# A helical minibinder against Arabidopsis AIG2-like protein D

The starting design is a 90-residue, three-helix minibinder that rests its first and third helices against AIG2-like protein D from Arabidopsis thaliana. All structures and binding effects described here are computed, and none has been measured.

Target sequence: MSGTVTMHSVFVYGSLMADDVVRLLLNRIPQTASATLPDFHRFSIKGRVYPAIIPAKSDKVSGKVLFGITDDELNVLDEFEDVEYERENVQVLLTDSSDEKLQTKTYVWAKKDDPDLYGTWDFEEWKQLHMEGFLKMTKEFAEELNLPKSEI

Starting design: GPTAEEIIESKKLRVKIRRQIAKLYRLLERVKDVPEELQKNREEFIKEVEELDEIAKRVDEFDLEELKELMRDLRRVAVQIFQTFIEYLD

A model of the two together, with the target as the first chain:
Amino acid sequence: MSGTVTMHSVFVYGSLMADDVVRLLLNRIPQTASATLPDFHRFSIKGRVYPAIIPAKSDKVSGKVLFGITDDELNVLDEFEDVEYERENVQVLLTDSSDEKLQTKTYVWAKKDDPDLYGTWDFEEWKQLHMEGFLKMTKEFAEELNLPKSEI
Amino acid sequence: GPTAEEIIESKKLRVKIRRQIAKLYRLLERVKDVPEELQKNREEFIKEVEELDEIAKRVDEFDLEELKELMRDLRRVAVQIFQTFIEYLD
């Protein structure tokens, strides 16, 4: 049978764990599952409120997988992450499914030896202190995606 | 030499860089009336955008990685402006 639609999964570990951010970008909330990404560390970034991940042996990152992401939706996420991140294929463990292995996509920080990376980023702290401001920024990004090319 | 894919990506990125610079100037105009205690921050961002704009005059000389690095700097400045002036960006 021809016509198979490719659906992606994406492991998210920062602002995209917040449903309100995803809703602004995709106009829906995908099905999700809790997951960990082994052998990565989730850093804070000087001057930014969102995180970066870089490979780090024996460490891990908690997050979730967004399922059923269409090609168009993946393009939106690529534009949102832009050149600061590179989309990579990784293996995560689905923590609510007895650590079942899943091959998925994620966004890894592009500048591997970035001196701005420090510490460990915390999602609950981000939600408390930064989510409201981040949603304003995300809303402006989402509105720019809808602008006609001729007006740019 | 660069691949066909890299040439296409570089052309797109040169356009995005010019658009991002214009967007940064517009963002800084939106915050021209911030309180005096924030005016020094605004002036520092203007200087940084002007420096990146000067570098951007040479984008035709840059390879793909240099273009990405310039765009990453422009994105960083955009985020920092937004975060600094969030209460004044309606």
């Amino acid at each position: 049978m021809s016509g198979t639609v490719t659906m992606h999964s994406v492991f998210v570990y920062g602002s995209l764990m917040a449903d309100d951010v995803v809703r602004l970008l995709l106009n829906r909330i995908p099905q999700t599952a809790s997951a960990t990404l082994p052998d990565f560390h989730r850093f804070s970034i000087k001057g930014r409120v969102y995180p970066a991940i870089i490979p780090a042996k024996s460490d891990k990152v908690s997050g979730k997988v967004l399922f059923g992401i269409t090609d168009d939706e993946l393009n939106v996420l690529d534009e949102f992450e832009d050149v600061e991140y590179e989309r990579e294929n990784v293996q995560v463990l689905l923590t609510d499914s007895s650590d079942e292995k899943l091959q998925t996509k994620t966004y890894v920080w592009a500048k591997k030896d970035d001196p701005d990376l420090y510490g460990t980023w915390d999602f609950e702290e981000w939600k408390q202190l930064h989510m409201e401001g981040f949603l304003k920024m995300t809303k402006e990004f989402a509105e720019e995606l809808n602008l006609p090319k001729s007006e740019i | 030499g660069p691949t066909a894919e890299e040439i296409i990506e570089s052309k797109k990125l040169r356009v995005k860089i010019r658009r991002q610079i214009a967007k940064l100037y517009r963002l800084l105009e939106r915050v021209k009336d911030v309180p005096e205690e924030l005016q020094k921050n605004r002036e520092e961002f203007i200087k940084e955008v002007e420096e990146l704009d000067e570098i951007a005059k040479r984008v035709d000389e840059f390879d793909l990685e240099e273009l990405k690095e310039l765009m990453r700097d422009l994105r960083r400045v955009a985020v920092q402006i937004f975060q600094t002036f969030i209460e004044y960006l309606d």

On helix 1, Lys16 forms salt bridges with target Glu79 and Asp82, Lys23 with target Glu144, and Arg30 with target Glu140. Helix 3 crosses the target's acidic loop (Asp82 to Glu84) and its Gly47 to Tyr50 loop, then meets the target helix carrying Lys136 and Met137. Each step alters only the binder and starts from the reference, the best design so far. Substitutions carry forward only when a step yields a new reference.

## Helix 3 and the target loops

Step 1 changes arginine 76 to glutamate and glutamine 83 to alanine. Arg76 lies against the like-charged target Arg48, while Gln83 hydrogen-bonds to the backbone of target Gly47 and Val49. The variant scores far below the reference. Glu76 gains a salt bridge with Arg48, but Ala83 has no steady partner and binder Arg75 loses its bridge to target Asp82. These losses probably outweigh the new charge pair.

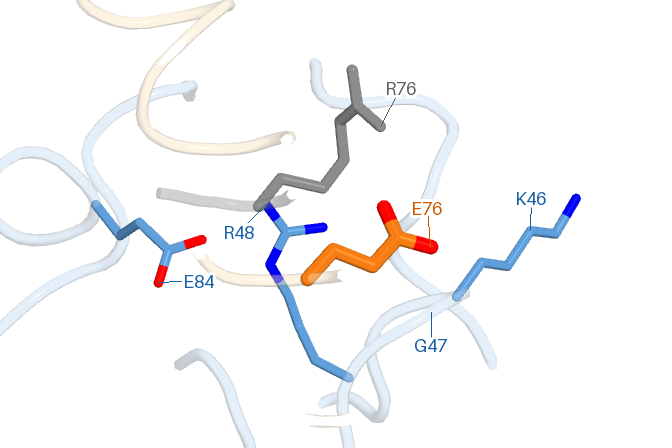
Arginine 76 to glutamate near target Gly47 and Arg48, with the old side chain gray, the new one orange and target residues blue. These views use one predicted model apiece and draw its polar contacts as dashes; the discussion ignores those that don't recur across predictions.

Step 2 changes glutamate 43 to lysine, glutamate 61 to serine and arginine 72 to methionine. Only Arg72 contacts the target, at Val83 and Glu84. Predicted binding is essentially unchanged, and the reference stays. Met72 trades a hydrogen bond to the Val83 backbone for packing against target Trp109, perhaps an even exchange.

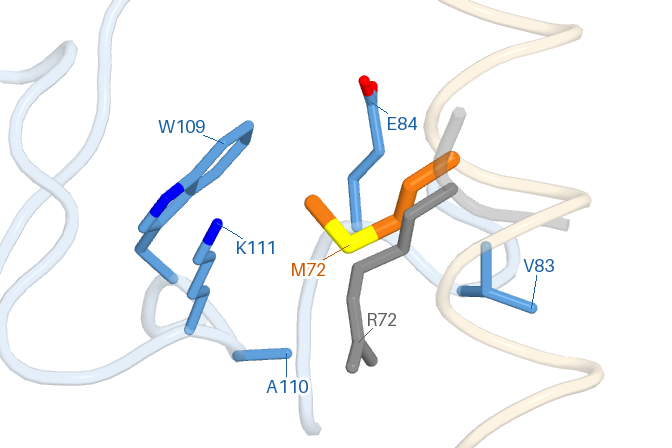
Arginine 72 to methionine beside target Val83, Glu84 and Trp109.

Step 3 converts lysine 23 to isoleucine, arginine 72 to alanine and arginine 76 to tryptophan. The old residues meet target Glu144, the acidic loop and Arg48, respectively. The modelled interaction gets much weaker. No reliable pose emerges, so contacts cannot identify the cause.

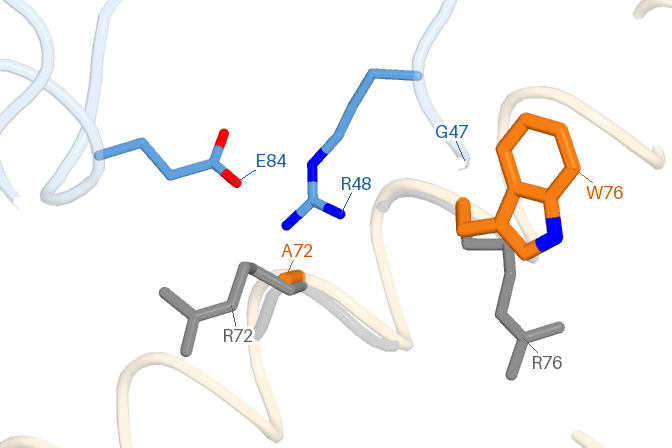
Arginine 72 to alanine and arginine 76 to tryptophan near target Gly47, Arg48 and Glu84, with the old binder superposed on the new pose.

Step 4 changes lysine 16 to asparagine, arginine 30 to lysine, and arginines 75 and 76 to tyrosine. The first three form salt bridges with target acids, and Arg76 adjoins target Arg48. This design is predicted to bind far worse. Its placement is uncertain, though removing positive charge opposite an acidic surface plausibly contributes.

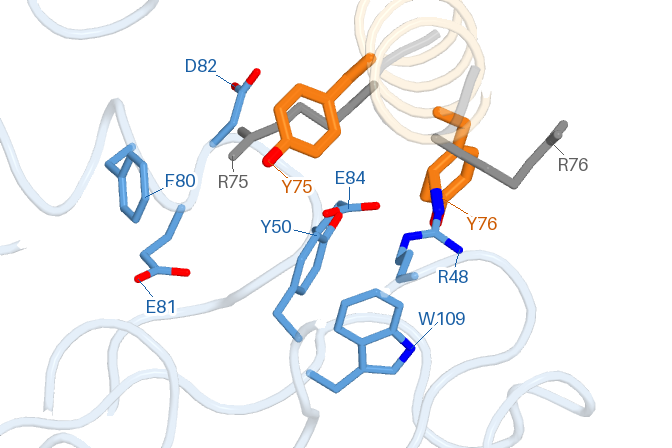
Arginines 75 and 76 to tyrosine, with target Arg48, Asp82 and Glu84.

Step 5 combines arginine 72 to methionine with valine 79 to serine. Arg72 touches target Val83 and Glu84, and Val79 rests on target Tyr50 and Met137. The pair is predicted to boost binding, giving a new reference. Met72 lies against target Glu84 and Trp109, its backbone hydrogen-bonded to target Arg48, while Ser79 only grazes the surface. Binder Leu13 and Lys68 reach target Val83, Gln80 bonds to the target Gly47 backbone, and Gln83 shifts to target His130. Since methionine brought no net gain in step 2, the smaller serine may let the helix settle differently, alone or together with Met72.

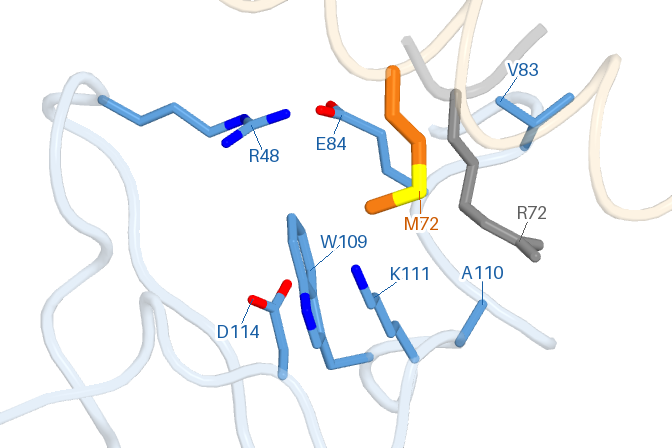
Arginine 72 to methionine among target Arg48, Glu84 and Trp109.

## The target helix and the binder's flanks

Step 6 changes lysine 23, aspartate 73 and isoleucine 86 to tyrosine, and glutamine 83 to phenylalanine. Asp73 has no steady partner; on the target, Lys23 meets Glu144, Gln83 meets Val49 and His130, and Ile86 meets Glu132, Gly133 and Lys136. The result scores slightly below the reference. Tyr23 lacks the salt bridge, and Phe83 exchanges the His130 hydrogen bonds for packing that includes target Phe134 and Met137. Nonpolar contact may nearly repay the polar losses.

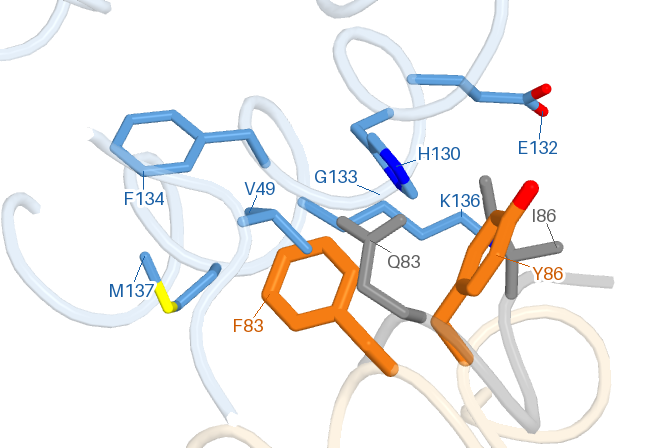
Glutamine 83 to phenylalanine and isoleucine 86 to tyrosine, with target Val49, His130, Gly133 and Met137.

Step 7 converts lysine 12 to phenylalanine, lysine 23 to histidine and leucine 27 to arginine. Lys12 has no steady contact, Lys23 pairs with target Glu144, and Leu27 brushes target Glu140. The substitutions are predicted to diminish binding. The binder adopts another pose, with Phe12 among target Phe80, Phe134, Met137 and Phe141. This hydrophobic patch may draw it away from a more favorable arrangement.

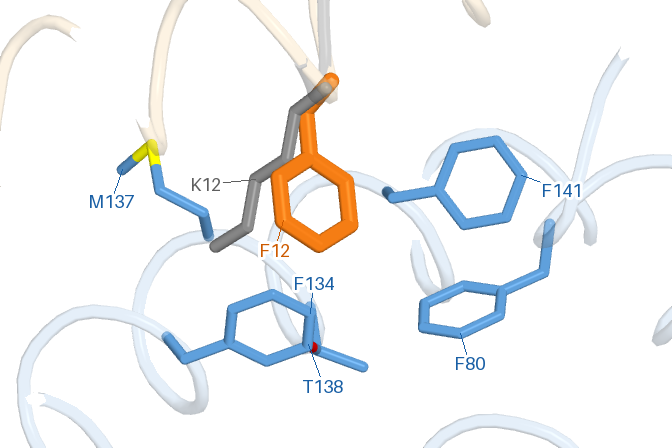
Lysine 12 to phenylalanine near target Phe80, Phe134 and Phe141, with the old binder overlaid on the new pose.

Step 8 changes aspartate 53 to glutamate, glutamate 69 to aspartate and serine 79 to valine. Asp53 has no steady partner, Glu69 skims target Lys111, and Ser79 lightly meets target Val49, Tyr50 and Met137. The modelled interaction gets weaker. Val79 packs against Tyr50 and Met137 again, but binder Leu13 and Lys68 leave target Val83, and Met72 loses its backbone bond. This reversal suggests that a small residue at 79 helps seat the binder.

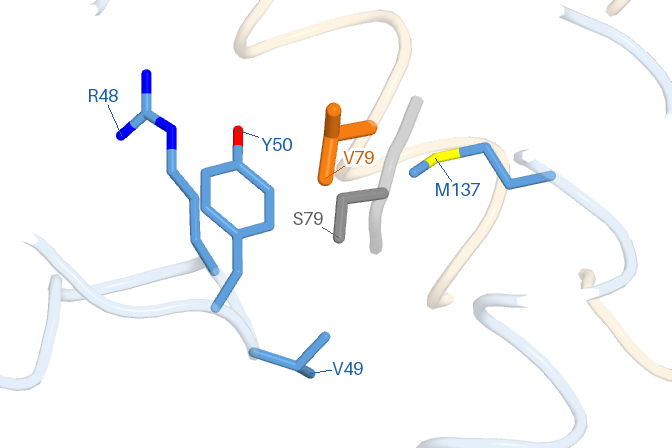
Serine 79 to valine facing target Val49, Tyr50 and Met137.

Step 9 changes methionine 72 to arginine, phenylalanine 82 to serine and glutamine 83 to tryptophan. Their target partners include Trp109 for Met72, Lys136, Met137 and Glu140 for Phe82, and His130 for Gln83. The variant is predicted to bind worse. Trp83 retains a hydrogen bond to His130, but Arg72 misses Trp109 and Ser82 reaches only Met137, so reduced packing is a likely cause.

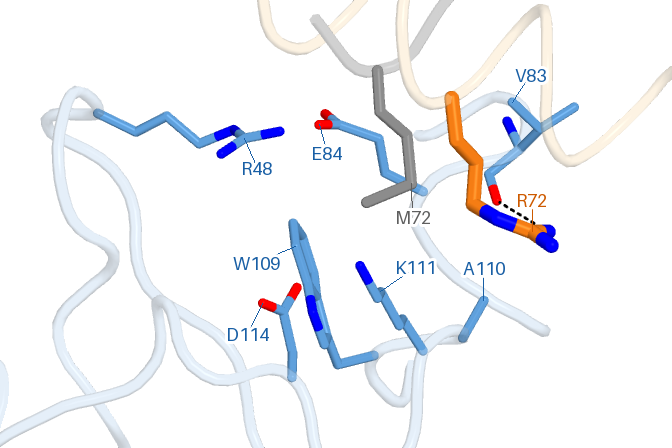
Methionine 72 to arginine, with target Val83, Glu84, Trp109 and Ala110.

Step 10 converts glutamate 9 to glutamine and valine 59 to alanine, neither in steady contact with the target. The design scores about level with the reference, which is retained. Contacts are unchanged, as expected for positions outside the interface.

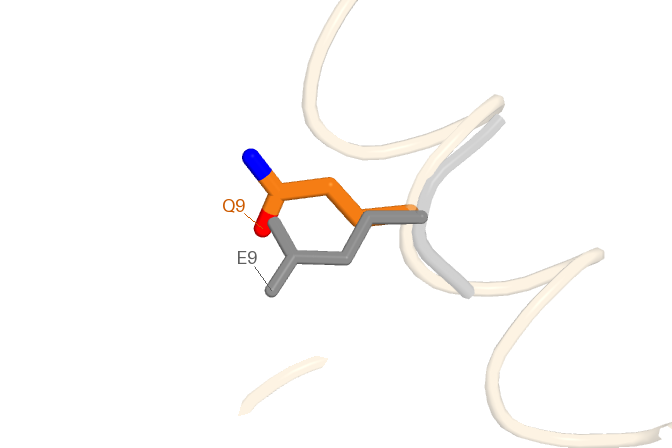
Glutamate 9 to glutamine, with no target residue near enough to draw.

## Helix 3 and the terminal loop

Step 11 changes methionine 72 to tryptophan, arginines 75 and 76 to tyrosine, and isoleucine 86 to asparagine. Their respective target partners include Trp109, Asp82, Arg48 and Lys136. Predicted binding diminishes sharply. Trp72 packs broadly and Asn86 adds hydrogen bonds, but Tyr75 offers Asp82 a hydrogen bond in place of a salt bridge, and binder Gln80 and Gln83 lose their bonds to the target backbone. Aromatic bulk apparently cannot replace these polar anchors.

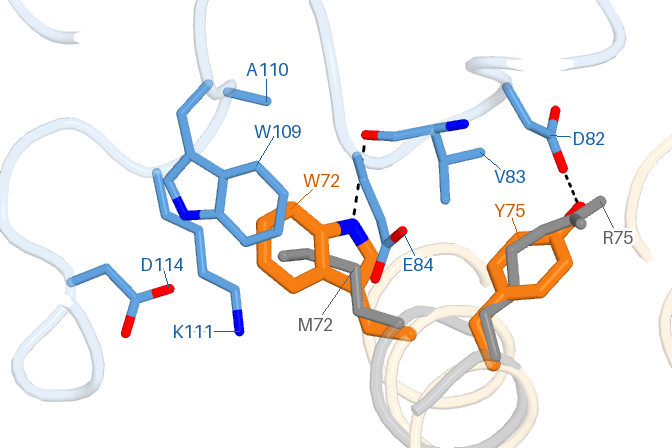
Methionine 72 to tryptophan and arginine 75 to tyrosine beside target Asp82, Glu84 and Trp109.

Step 12 changes lysine 12 to tyrosine, arginine 30 to histidine, alanine 78 to isoleucine and glutamine 80 to threonine. Lys12 is unpaired; on the target, Arg30 bridges to Glu140, Ala78 grazes Met137 and Gln80 bonds to Gly47. The modelled interaction becomes far weaker. His30 and Thr80 have no steady partners, and the pose changes, with Tyr12 on the patch that Phe12 occupied. An aromatic residue here may again favor a competing orientation.

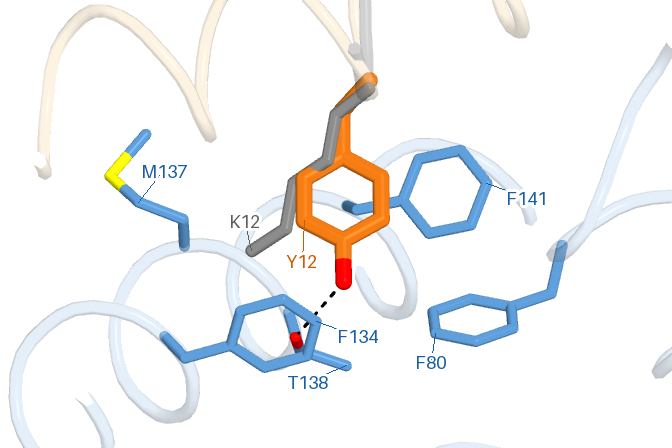
Lysine 12 to tyrosine near target Phe80, Thr138 and Phe141, with the old binder superposed on the new pose.

Step 13 converts methionine 72 to lysine, glutamine 80 to asparagine, phenylalanine 82 to arginine and leucine 89 to tyrosine. The first three touch target residues including Trp109, Gly47 and Met137, respectively, and the Leu89 backbone bonds to target Lys136. The variant scores far below the reference and cannot be placed reliably. Putting charges at two nonpolar packing positions may be responsible.

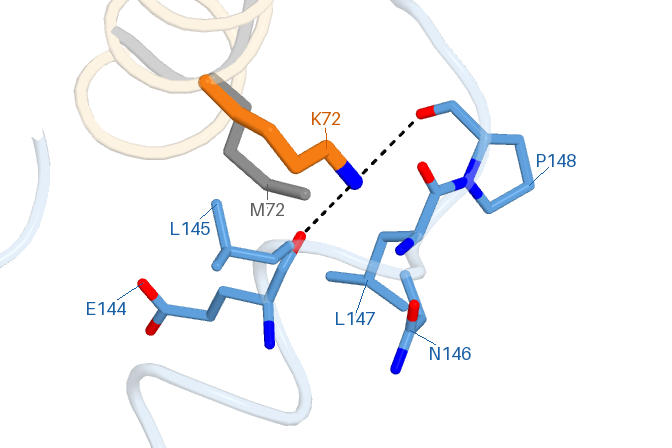
Methionine 72 to lysine with target Glu144 to Pro148, the old binder overlaid on the new pose.

Step 14 changes methionine 72 to arginine and leucine 89 to aspartate, at the contacts with target Trp109 and Lys136. The design is predicted to bind worse. Arg72 touches only target Lys111, while Asp89 keeps the backbone bond but approaches target Glu140. Lost packing and charge repulsion could both contribute.

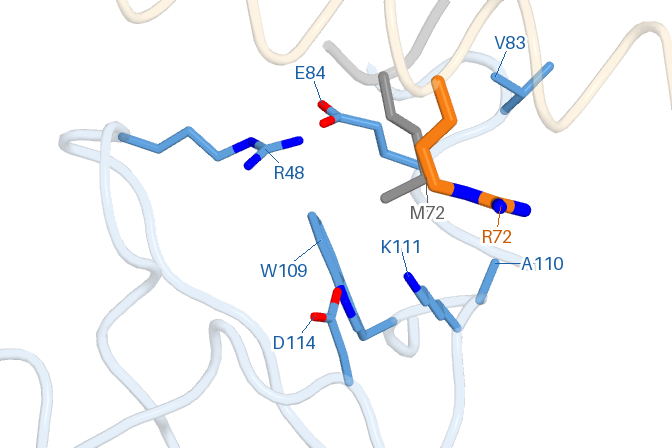
Methionine 72 to arginine near target Glu84, Trp109 and Lys111.

Step 15 changes lysine 23 to isoleucine, glutamate 50 to lysine and isoleucine 86 to valine. Lys23 pairs with target Glu144, Glu50 has no steady contact, and Ile86 covers target Glu132, Gly133 and Lys136. The modelled interaction gets stronger, and this design becomes the reference. Ile23 touches Glu144 without a salt bridge, Val86 keeps the same partners, and Lys50 remains free. The contacts do not explain the gain.

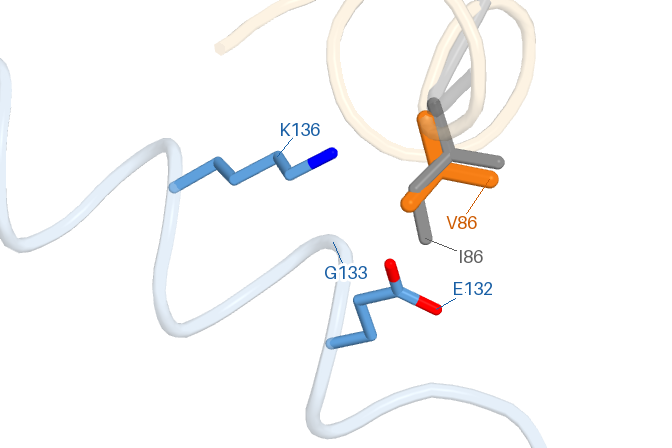
Isoleucine 86 to valine against target Glu132, Gly133 and Lys136.

Step 16 converts glycine 1 to valine and glutamine 83 to methionine. Gly1 has no steady partner, whereas Gln83 hydrogen-bonds to both the backbone and side chain of target His130. The pair is predicted to diminish binding greatly. Met83 rests on target Val49 and Gly133 without those bonds. Because Val1 also lacks contact, losing the glutamine amide is the likelier cause.

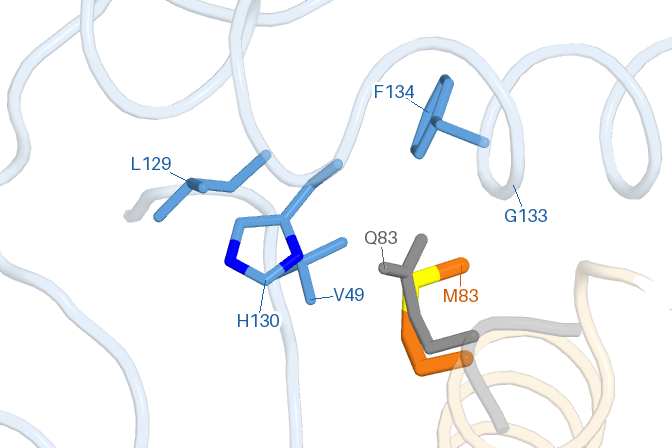
Glutamine 83 to methionine beside target Val49, His130 and Gly133.

## The interface center and its charged rim

Step 17 changes glutamate 69 to aspartate, serine 79 to leucine and glutamine 80 to asparagine. Glu69 brushes target Lys111, Ser79 sits loosely by target Tyr50 and Met137, and Gln80 bonds to target Gly47. The design is predicted to bind much worse. Leu79 packs extensively, yet the shorter Asn80 loses the Gly47 bond, and binder Met72 loses its bond to target Arg48. As with valine, bulk at 79 may unseat neighboring contacts.

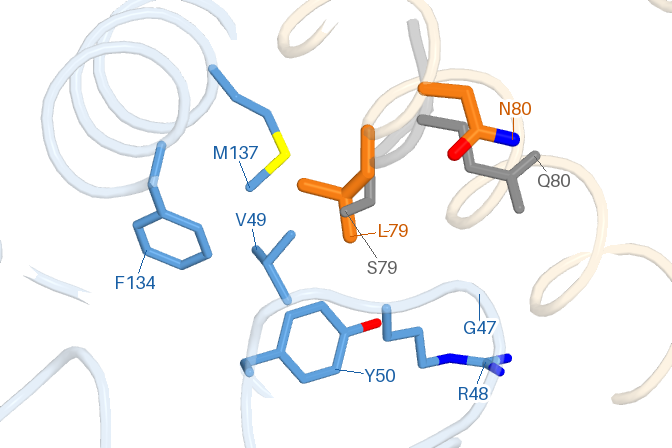
Serine 79 to leucine and glutamine 80 to asparagine, with target Gly47, Arg48, Tyr50 and Met137.

Step 18 converts glutamate 36 to lysine and glutamate 69 to aspartate. Only Glu69 approaches the target, at Lys111. Predicted binding holds roughly steady, and the reference stays. Asp69 forms a salt bridge with Lys111, perhaps too exposed to add much. This suggests that Asp69 is not the main liability in steps 8 and 17.

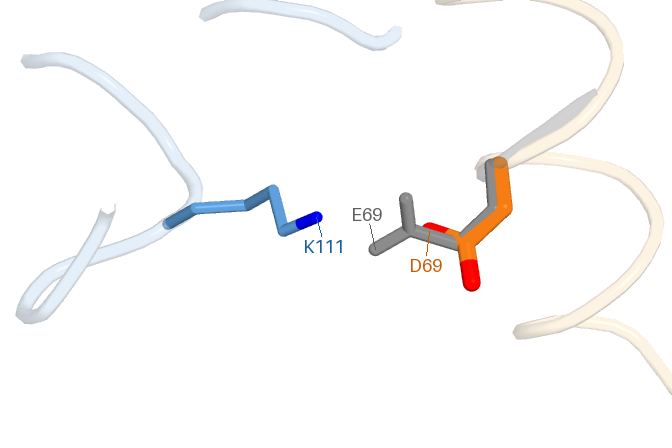
Glutamate 69 to aspartate opposite target Lys111.

Step 19 changes glutamate 37 to serine, glutamate 44 to aspartate, methionine 71 to serine and alanine 78 to arginine. The glutamates have no steady partners, Met71 rests on target Val83, and Ala78 grazes target Met137. The variant scores slightly above the reference and replaces it. Binder Arg78 and Arg19 both gain salt bridges to target Glu144. These may narrowly outweigh reduced packing at Val83 and the lost bridge from Lys16 to target Glu79, although no substitution is tested alone.

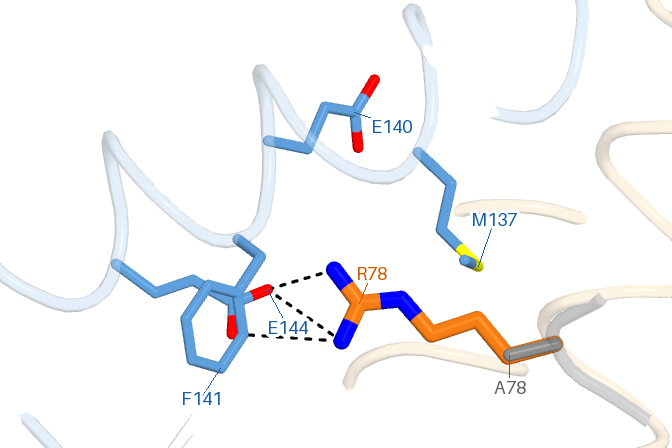
Alanine 78 to arginine near target Met137, Glu140 and Glu144.

## What the target wants from a binder

The best design carries the substitutions of steps 5, 15 and 19. It is predicted to bind far better than the starting design, and its interface is modelled with confidence.

Final design: GPTAEEIIESKKLRVKIRRQIAILYRLLERVKDVPESLQKNREDFIKEVKELDEIAKRVDEFDLEELKELSMDLRRVRSQIFQTFVEYLD

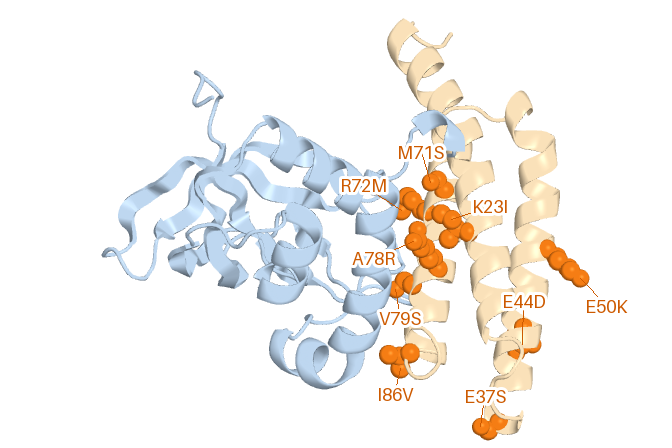
The final complex, with the target pale blue, the binder pale orange and side chains that differ from the start as orange spheres.

The predictions favor positive side chains opposite the target's acids: binder Lys16 and Arg75 at the acidic loop, Arg30 at target Glu140, and Arg19 and Arg78 at target Glu144. Along helix 3, they favor methionine at 72 against target Trp109, a small serine at 79, and phenylalanine at 82 over target Met137. Glutamines at 80 and 83 supply hydrogen bonds to target Gly47 and His130, while a compact aliphatic residue at 86 fits beside target Gly133. Binder Arg76 appears worth keeping despite neighboring target Arg48, since every design replacing it scores far lower, though always with other substitutions.

The same predictions disfavor aromatic residues at binder position 12, larger hydrophobic residues at 79, and combinations that remove Arg75, Phe82 or either glutamine. Added packing repeatedly fails to improve modelled binding when it comes at the expense of the hydrogen bonds along helix 3.